# Editing an antibody Fv against a bacterial plasmid stabilization protein

The site on this bacterial plasmid stabilization protein is crowded with arginine and lysine, whose charged tips sit on long, flexible hydrocarbon stems. Beside them lies a helix of mixed polar and nonpolar character. A binder must cover this surface while compensating for the water it strips from those charges.

Target sequence: MLVEYERSFLRDIKAIKDRNIKKDLENLILHVKKADSLHEIGQLKKISGYKDYYRIRIRNYRIGIKLKGETLIFIRVLPRKDIYRYFP

Starting Fv: VH: EVQLQQSGPELVKPGASVKISCKASGYTFTEYSMNWVKQSPEKSLEWIGEMDPDDGDTTYNQNFKAKATLTVDQSSSTAYMQLKSLTSEDSAVYYCARIPIGDDSSNYHGMDVWGTGTTVTVSS VL: DIQMTQSPASLSASVGATVTITCRTSENVNNNIAWYQQRQGKSPQLLVYAADNLEDGVPSRFSGSGSGTQYSLKINSLQSEDVARYYCQHYYLNVITFGGGTQLEIK

Predicted structure:
Amino acid sequence: MLVEYERSFLRDIKAIKDRNIKKDLENLILHVKKADSLHEIGQLKKISGYKDYYRIRIRNYRIGIKLKGETLIFIRVLPRKDIYRYFP
Amino acid sequence: EVQLQQSGPELVKPGASVKISCKASGYTFTEYSMNWVKQSPEKSLEWIGEMDPDDGDTTYNQNFKAKATLTVDQSSSTAYMQLKSLTSEDSAVYYCARIPIGDDSSNYHGMDVWGTGTTVTVSS
Amino acid sequence: DIQMTQSPASLSASVGATVTITCRTSENVNNNIAWYQQRQGKSPQLLVYAADNLEDGVPSRFSGSGSGTQYSLKINSLQSEDVARYYCQHYYLNVITFGGGTQLEIK
């Protein structure tokens, strides 16, 4: 799958201090890039009430993603208590 | 004292459904994910799924997606697992177990507290 | 999917011996490994998390080690109460997998 990153996502990554979360995030992004279709990404869940918006869980973090054509756009990565205040 | 108290043993017929409860006490329910694990008579352990009780986010083992449904009641600090279309292969001991997922959990901690276990027997 | 192999399947040792149980994974799991003890008729209990962190209240004769694709649980000065079944467990990409288990007996 093609992957793009919004500036907000890159900013959110810099705010993460925990290196184990960053390693898990890196492994997840590699997994997404290797996938040929959305069905191969079992971690991906559709957000109810929003077309083409998805989330992925990593421990206490959530990744906000938008599907645009064949490209997955990584928009946010925030603690689960915060993500839905700012995403979609 | 942290406890996960599970509902009692179930003796059921093939094709039936059961709903197992896991009542949590002694900790902040939303700071831990709730997990379910099957232990076969041969003692193998299989993870069924993980539920974040704060937002309901659930991950299933693919082998159990058609078998199990995980739910939670935050107000009573109780997790549930429903198993449907039971067969003799579903006869097992089922455990709930928590994993820390709060703001302080930086390392994978594992399942630090396990429930008492619920024996399900599917009689033919 | 990650393949996970726990060995040995069973082992027998004398009180006071040192024993080692091994888990191997097909992918690097970044120390996302836990070890459990299950005594007969009881629920499993966490011994070690994040590969080498001893859970509070676990005797210091237990230790975890390893990195990457190979991890071990070591029991020094084996005691009669250590008769149990032992499991490793990993977490990878939101999937949890248990090893096949090791039955430990005292001879």

Binder residues are labelled HC (heavy chain) or LC (light chain) and numbered sequentially along each chain, not by an antibody scheme. All structures and changes in binding are computed predictions, with no measurement to confirm them.

At the start, acidic residues in CDR-H2 form salt bridges with target Lys45, Arg55, Arg57, Arg62 and Arg80, while CDR-L3 meets the helix.

## HC Thr58 to Trp

In CDR-H2, HC Thr58 hydrogen-bonds through its backbone to target Lys45. The edit is predicted to render the binder neither more nor less potent, so the parent, the best design so far, stays. Trp rests against Lys45 in place of the hydrogen bond, apparently an even trade.

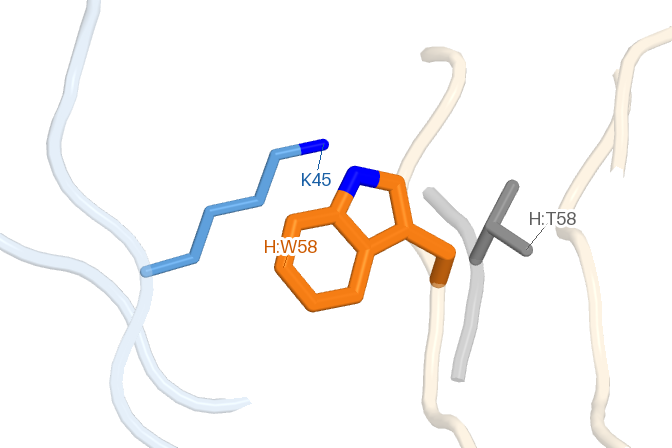
HC Thr58 to Trp beside target Lys45, with the old side chain gray, the new one orange and target residues blue. Each close-up shows one of several predicted models, with close polar atoms joined by dashes; the text goes by what most predictions agree on, which may be fewer bonds.

## HC Thr59 to His and LC Tyr91 to Pro

HC Thr59 in CDR-H2 hydrogen-bonds to target Arg57, and LC Tyr91 in CDR-L3 grazes target Arg59. Calculations indicate that the pair strongly disfavors complex formation. The mutant cannot be placed reliably on the target, so contacts offer no explanation and neither edit can be singled out.

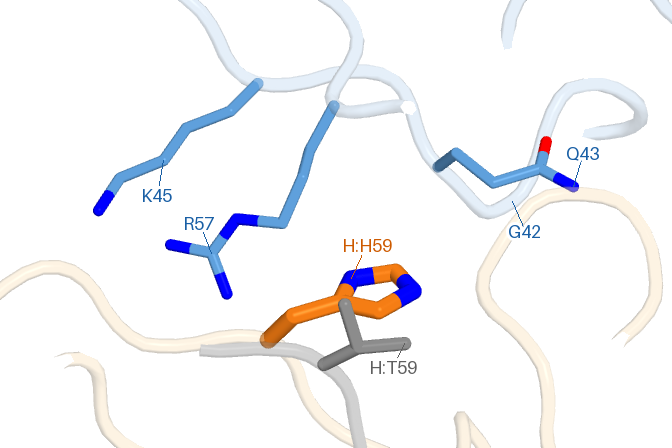
HC Thr59 to His, with target Gly42, Gln43, Lys45 and Arg57.

## HC Ile101 to Trp

HC Ile101 in CDR-H3 lies against target Arg80. Under this edit, the interface is expected to become neither stronger nor weaker, and Ile stays. Trp also reaches target Arg59 and Asn60, and HC Glu31 gains a salt bridge to target Lys81, but HC Asp55 loses its bridge to target Arg62. The gains and losses may cancel.

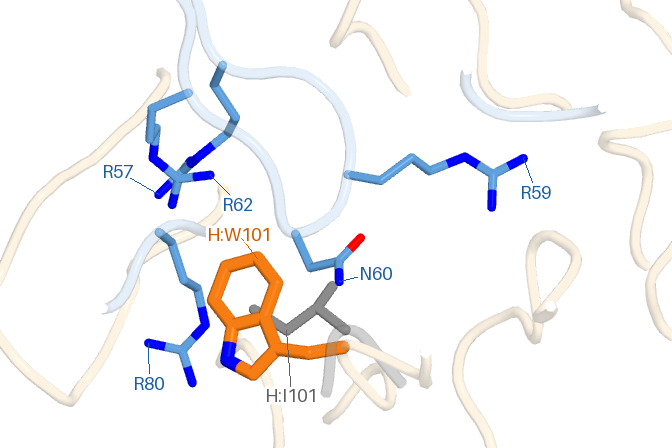
HC Ile101 to Trp among target residues including Arg59, Asn60 and Arg80.

## HC Asp103 to Glu

HC Asp103 in CDR-H3 forms a salt bridge with target Lys81. The computed verdict is beneficial, and this mutant becomes the parent. The longer Glu gives up the bridge and only brushes target Asn60, while HC Ile101 settles against target Arg59. The loop may sit better, but the contacts do not clearly explain the gain.

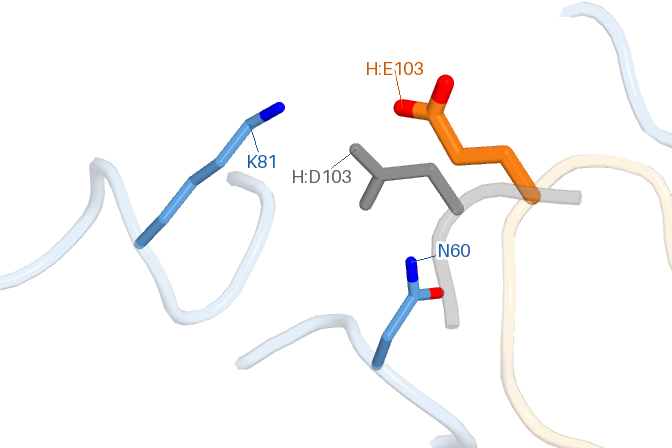
HC Asp103 to Glu, with target Asn60 and Lys81.

## HC Thr30 to Glu and HC Asp54 to Tyr

HC Thr30 in CDR-H1 makes a backbone hydrogen bond to target Arg80, while HC Asp54 in CDR-H2 leans on that arginine and pairs with its charge. Prediction places the mutant above the parent, and both edits carry forward.

Glu keeps the backbone bond, and Tyr trades the salt bridge for contact along target Arg80 and Lys81. An aromatic ring plausibly suits their long stems, and Glu may replace the lost negative charge, but the two effects cannot be separated.

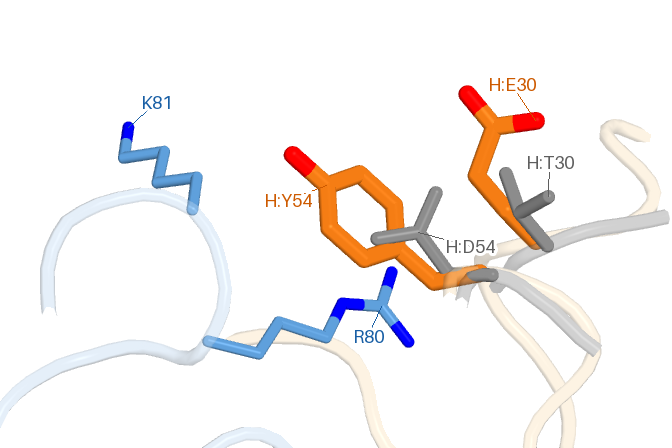
HC Asp54 to Tyr and HC Thr30 to Glu, with target Arg80 and Lys81.

## HC Thr58 to Ser and LC Leu93 to Gly

The backbone of HC Thr58 hydrogen-bonds to target Lys45. LC Leu93 in CDR-L3 nestles against Asn27, Leu28 and His31 of the target helix, with a backbone hydrogen bond to target Gln43. Introducing both edits is predicted to lower binding.

Ser makes no lasting contact, Gly only skims Asn27 and Gln43, and HC Asp57 loses its bridge to target Arg57. Since the earlier Trp mutant tolerates losing the Lys45 bond, the missing leucine is the likelier cause.

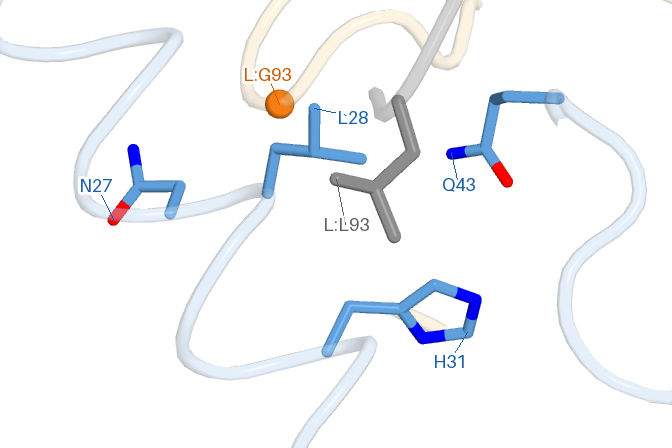
LC Leu93 to Gly, with target Asn27, Leu28, His31 and Gln43.

## HC Tyr54 to Arg and HC Tyr108 to Phe

HC Tyr54 lies along target Arg80 and Lys81, and HC Tyr108 in CDR-H3 contacts target Asn20 and Arg59. In the model, these edits render the binder far less potent. The new Arg keeps both neighbors but brings positive charge close to Arg80, while Phe retains only a faint contact with Arg59. Repulsion and lost packing may both contribute.

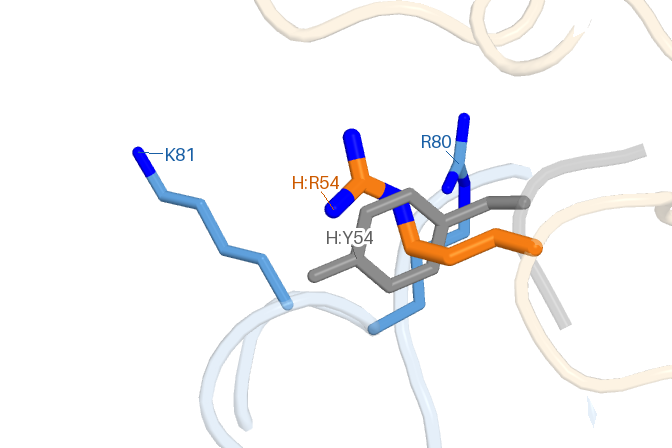
HC Tyr54 to Arg, with target Arg80 and Lys81.

## HC His109 to Trp

HC His109 in CDR-H3 sits at the edge of contact with target Asp24. Calculations indicate that the edit is roughly neutral toward complex formation, and it is not kept. Trp leans on target Arg59, which suggests that added contact there is not enough by itself.

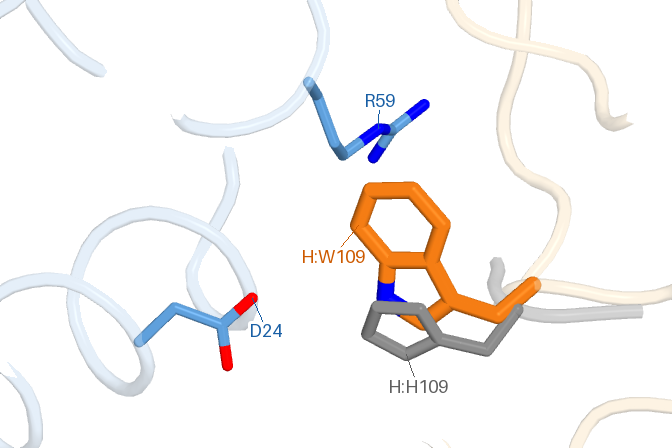
HC His109 to Trp, with target Asp24 and Arg59.

## HC Tyr54 to Asn and LC Tyr91 to Trp

HC Tyr54 covers target Arg80 and Lys81, whereas LC Tyr91 just reaches target Asp24 in this parent. Under these edits, the modelled interface becomes much weaker. Asn hydrogen-bonds to Arg80 but lacks the ring's packing, and Trp presses against Asp24. Either the lost ring or the added bulk could be responsible.

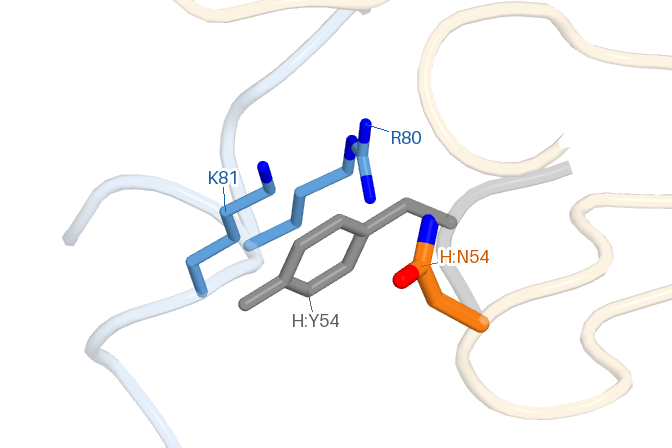
HC Tyr54 to Asn, with target Arg80 and Lys81.

## HC Ile101 to Thr

HC Ile101 now makes only light contact with target Arg59, Asn60 and Arg80. The predicted verdict on Thr is detrimental, even though it gains a hydrogen bond to Arg80. With Trp tolerated in an earlier parent, this position seems to prefer nonpolar bulk to a small polar group.

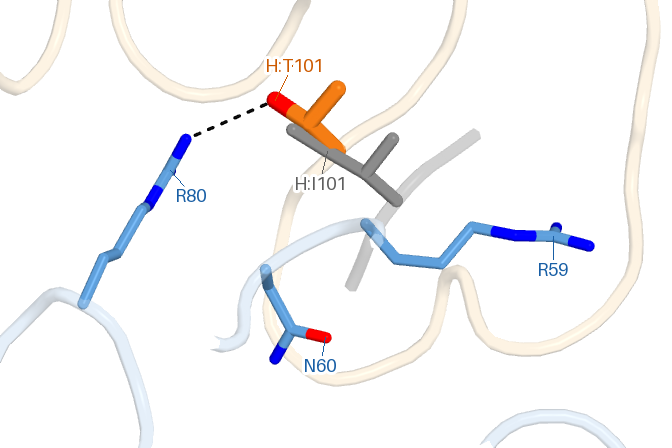
HC Ile101 to Thr, with target Arg59, Asn60 and Arg80.

## HC Asp52 to Ser

HC Asp52 in CDR-H2 forms salt bridges with target Arg62 and Arg80. The calculation places this mutant far below the parent. Ser remains marginally in touch with target Arg57, Arg62 and Arg80 but bridges none of them. A carboxylate is probably needed to offset these clustered positive charges.

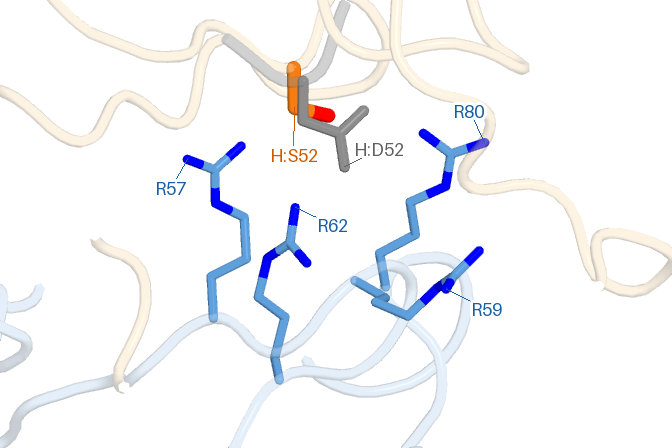
HC Asp52 to Ser, with target Arg57, Arg59, Arg62 and Arg80.

## HC Tyr54 to Ser and LC Tyr91 to Phe

HC Tyr54 rests on target Arg80 and Lys81, and LC Tyr91 grazes target Asp24. Introducing the pair is expected to lower binding sharply. Ser contacts and hydrogen-bonds to Arg80 but loses Lys81, while Phe stays peripheral, near target Asp24 and Arg59. Because Phe is the milder change, suspicion falls on losing HC Tyr54, though no mutant isolates it.

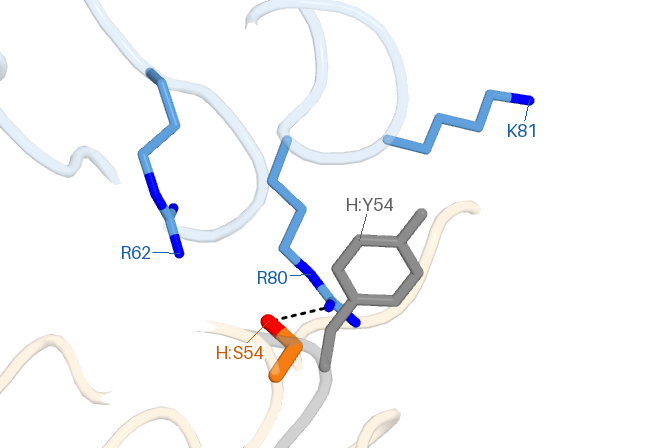
HC Tyr54 to Ser, with target Arg62, Arg80 and Lys81.

## LC Leu93 to Glu

LC Leu93 sits against target Asn27, Leu28 and His31, its backbone bonded to target Gln43. The edit is predicted to render the binder much less potent. Glu contacts and hydrogen-bonds to Asn27 but loses the other partners, and new hydrogen bonds elsewhere do not compensate. Together with the Gly mutant, this suggests that the helix patch needs a hydrophobic side chain.

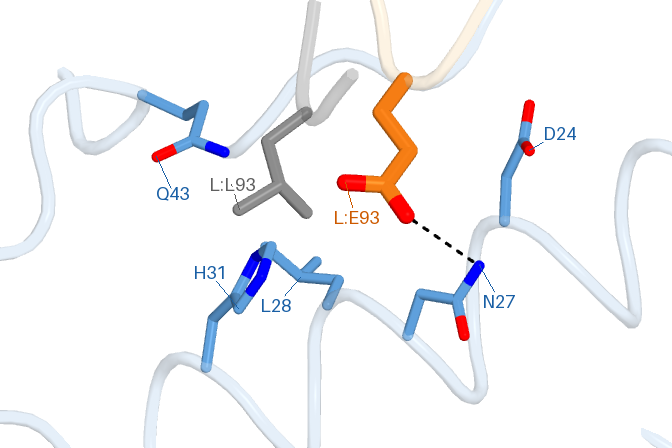
LC Leu93 to Glu, with target Asp24, Asn27, Leu28, His31 and Gln43.

## HC Glu50 to Arg

HC Glu50 in CDR-H2 lies against target Arg57 and forms a salt bridge with it. Calculations indicate that reversing the charge heavily disfavors complex formation. No trustworthy bound structure emerges, so repulsion from Arg57 is only an inference from the parent.

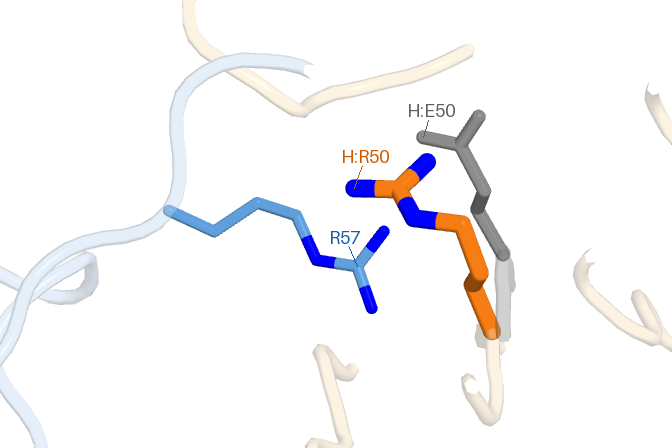
HC Glu50 to Arg, with target Arg57.

## LC Asn30 to Asp

LC Asn30 in CDR-L1 makes glancing contact with target Asn27. Under this edit, the interface is predicted to become stronger, and the mutant becomes the parent. Asp hydrogen-bonds to Asn27, lies against target Lys23 and makes a backbone hydrogen bond to it. HC Glu103 also gains packing and a hydrogen bond with target Tyr61. Negative charge near Lys23 plausibly helps, although no salt bridge appears.

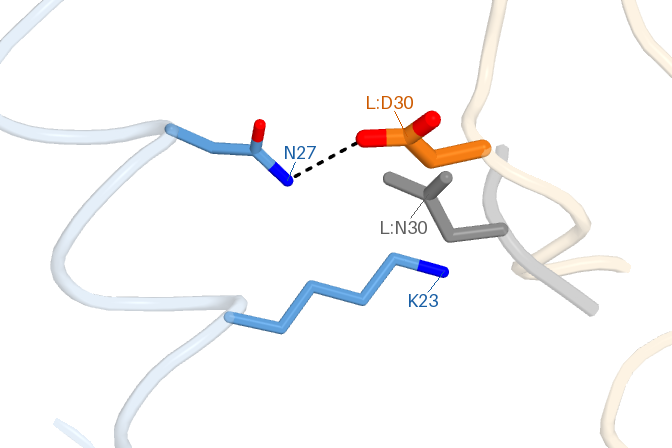
LC Asn30 to Asp, with target Lys23 and Asn27.

## The final design and what the target wants

The best design combines HC Thr30 to Glu, HC Asp54 to Tyr, HC Asp103 to Glu and LC Asn30 to Asp. It is predicted to bind far better than the start, with moderate confidence in the modelled interface.

Final Fv: VH: EVQLQQSGPELVKPGASVKISCKASGYTFEEYSMNWVKQSPEKSLEWIGEMDPYDGDTTYNQNFKAKATLTVDQSSSTAYMQLKSLTSEDSAVYYCARIPIGEDSSNYHGMDVWGTGTTVTVSS VL: DIQMTQSPASLSASVGATVTITCRTSENVDNNIAWYQQRQGKSPQLLVYAADNLEDGVPSRFSGSGSGTQYSLKINSLQSEDVARYYCQHYYLNVITFGGGTQLEIK

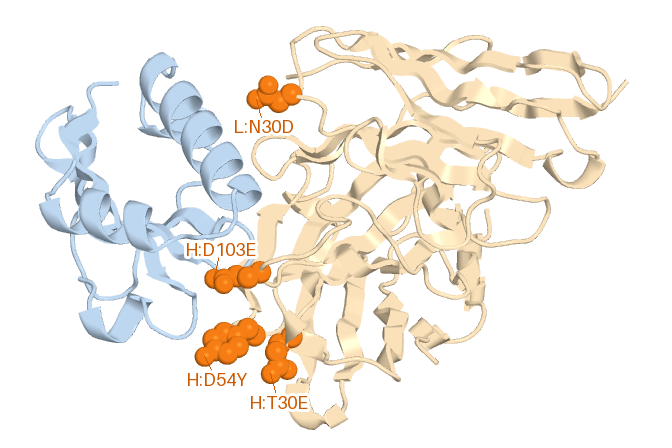
The final complex, with the target pale blue, the binder pale orange and side chains that differ from the start as orange spheres.

The predictions favor an acidic core in CDR-H2, with HC Glu50 facing target Arg57 and HC Asp52 facing target Arg62 and Arg80. HC Asp55 and Asp57 add salt bridges but are untested. Around that core, they favor hydrophobic LC Leu93 on the target helix, nonpolar bulk at HC 101, and probably an aromatic ring at HC 54 over target Arg80 and Lys81, accompanied by HC Glu30. They also prefer Glu to Asp at HC 103, and Asp at LC 30 beside target Lys23 and Asn27.

They argue against removing or reversing the core charges, and against trading nonpolar packing for an isolated hydrogen bond. Trp at HC 58, 101 or 109 brings no predicted gain. LC Tyr91 is safest left alone, though every edit there comes paired with another.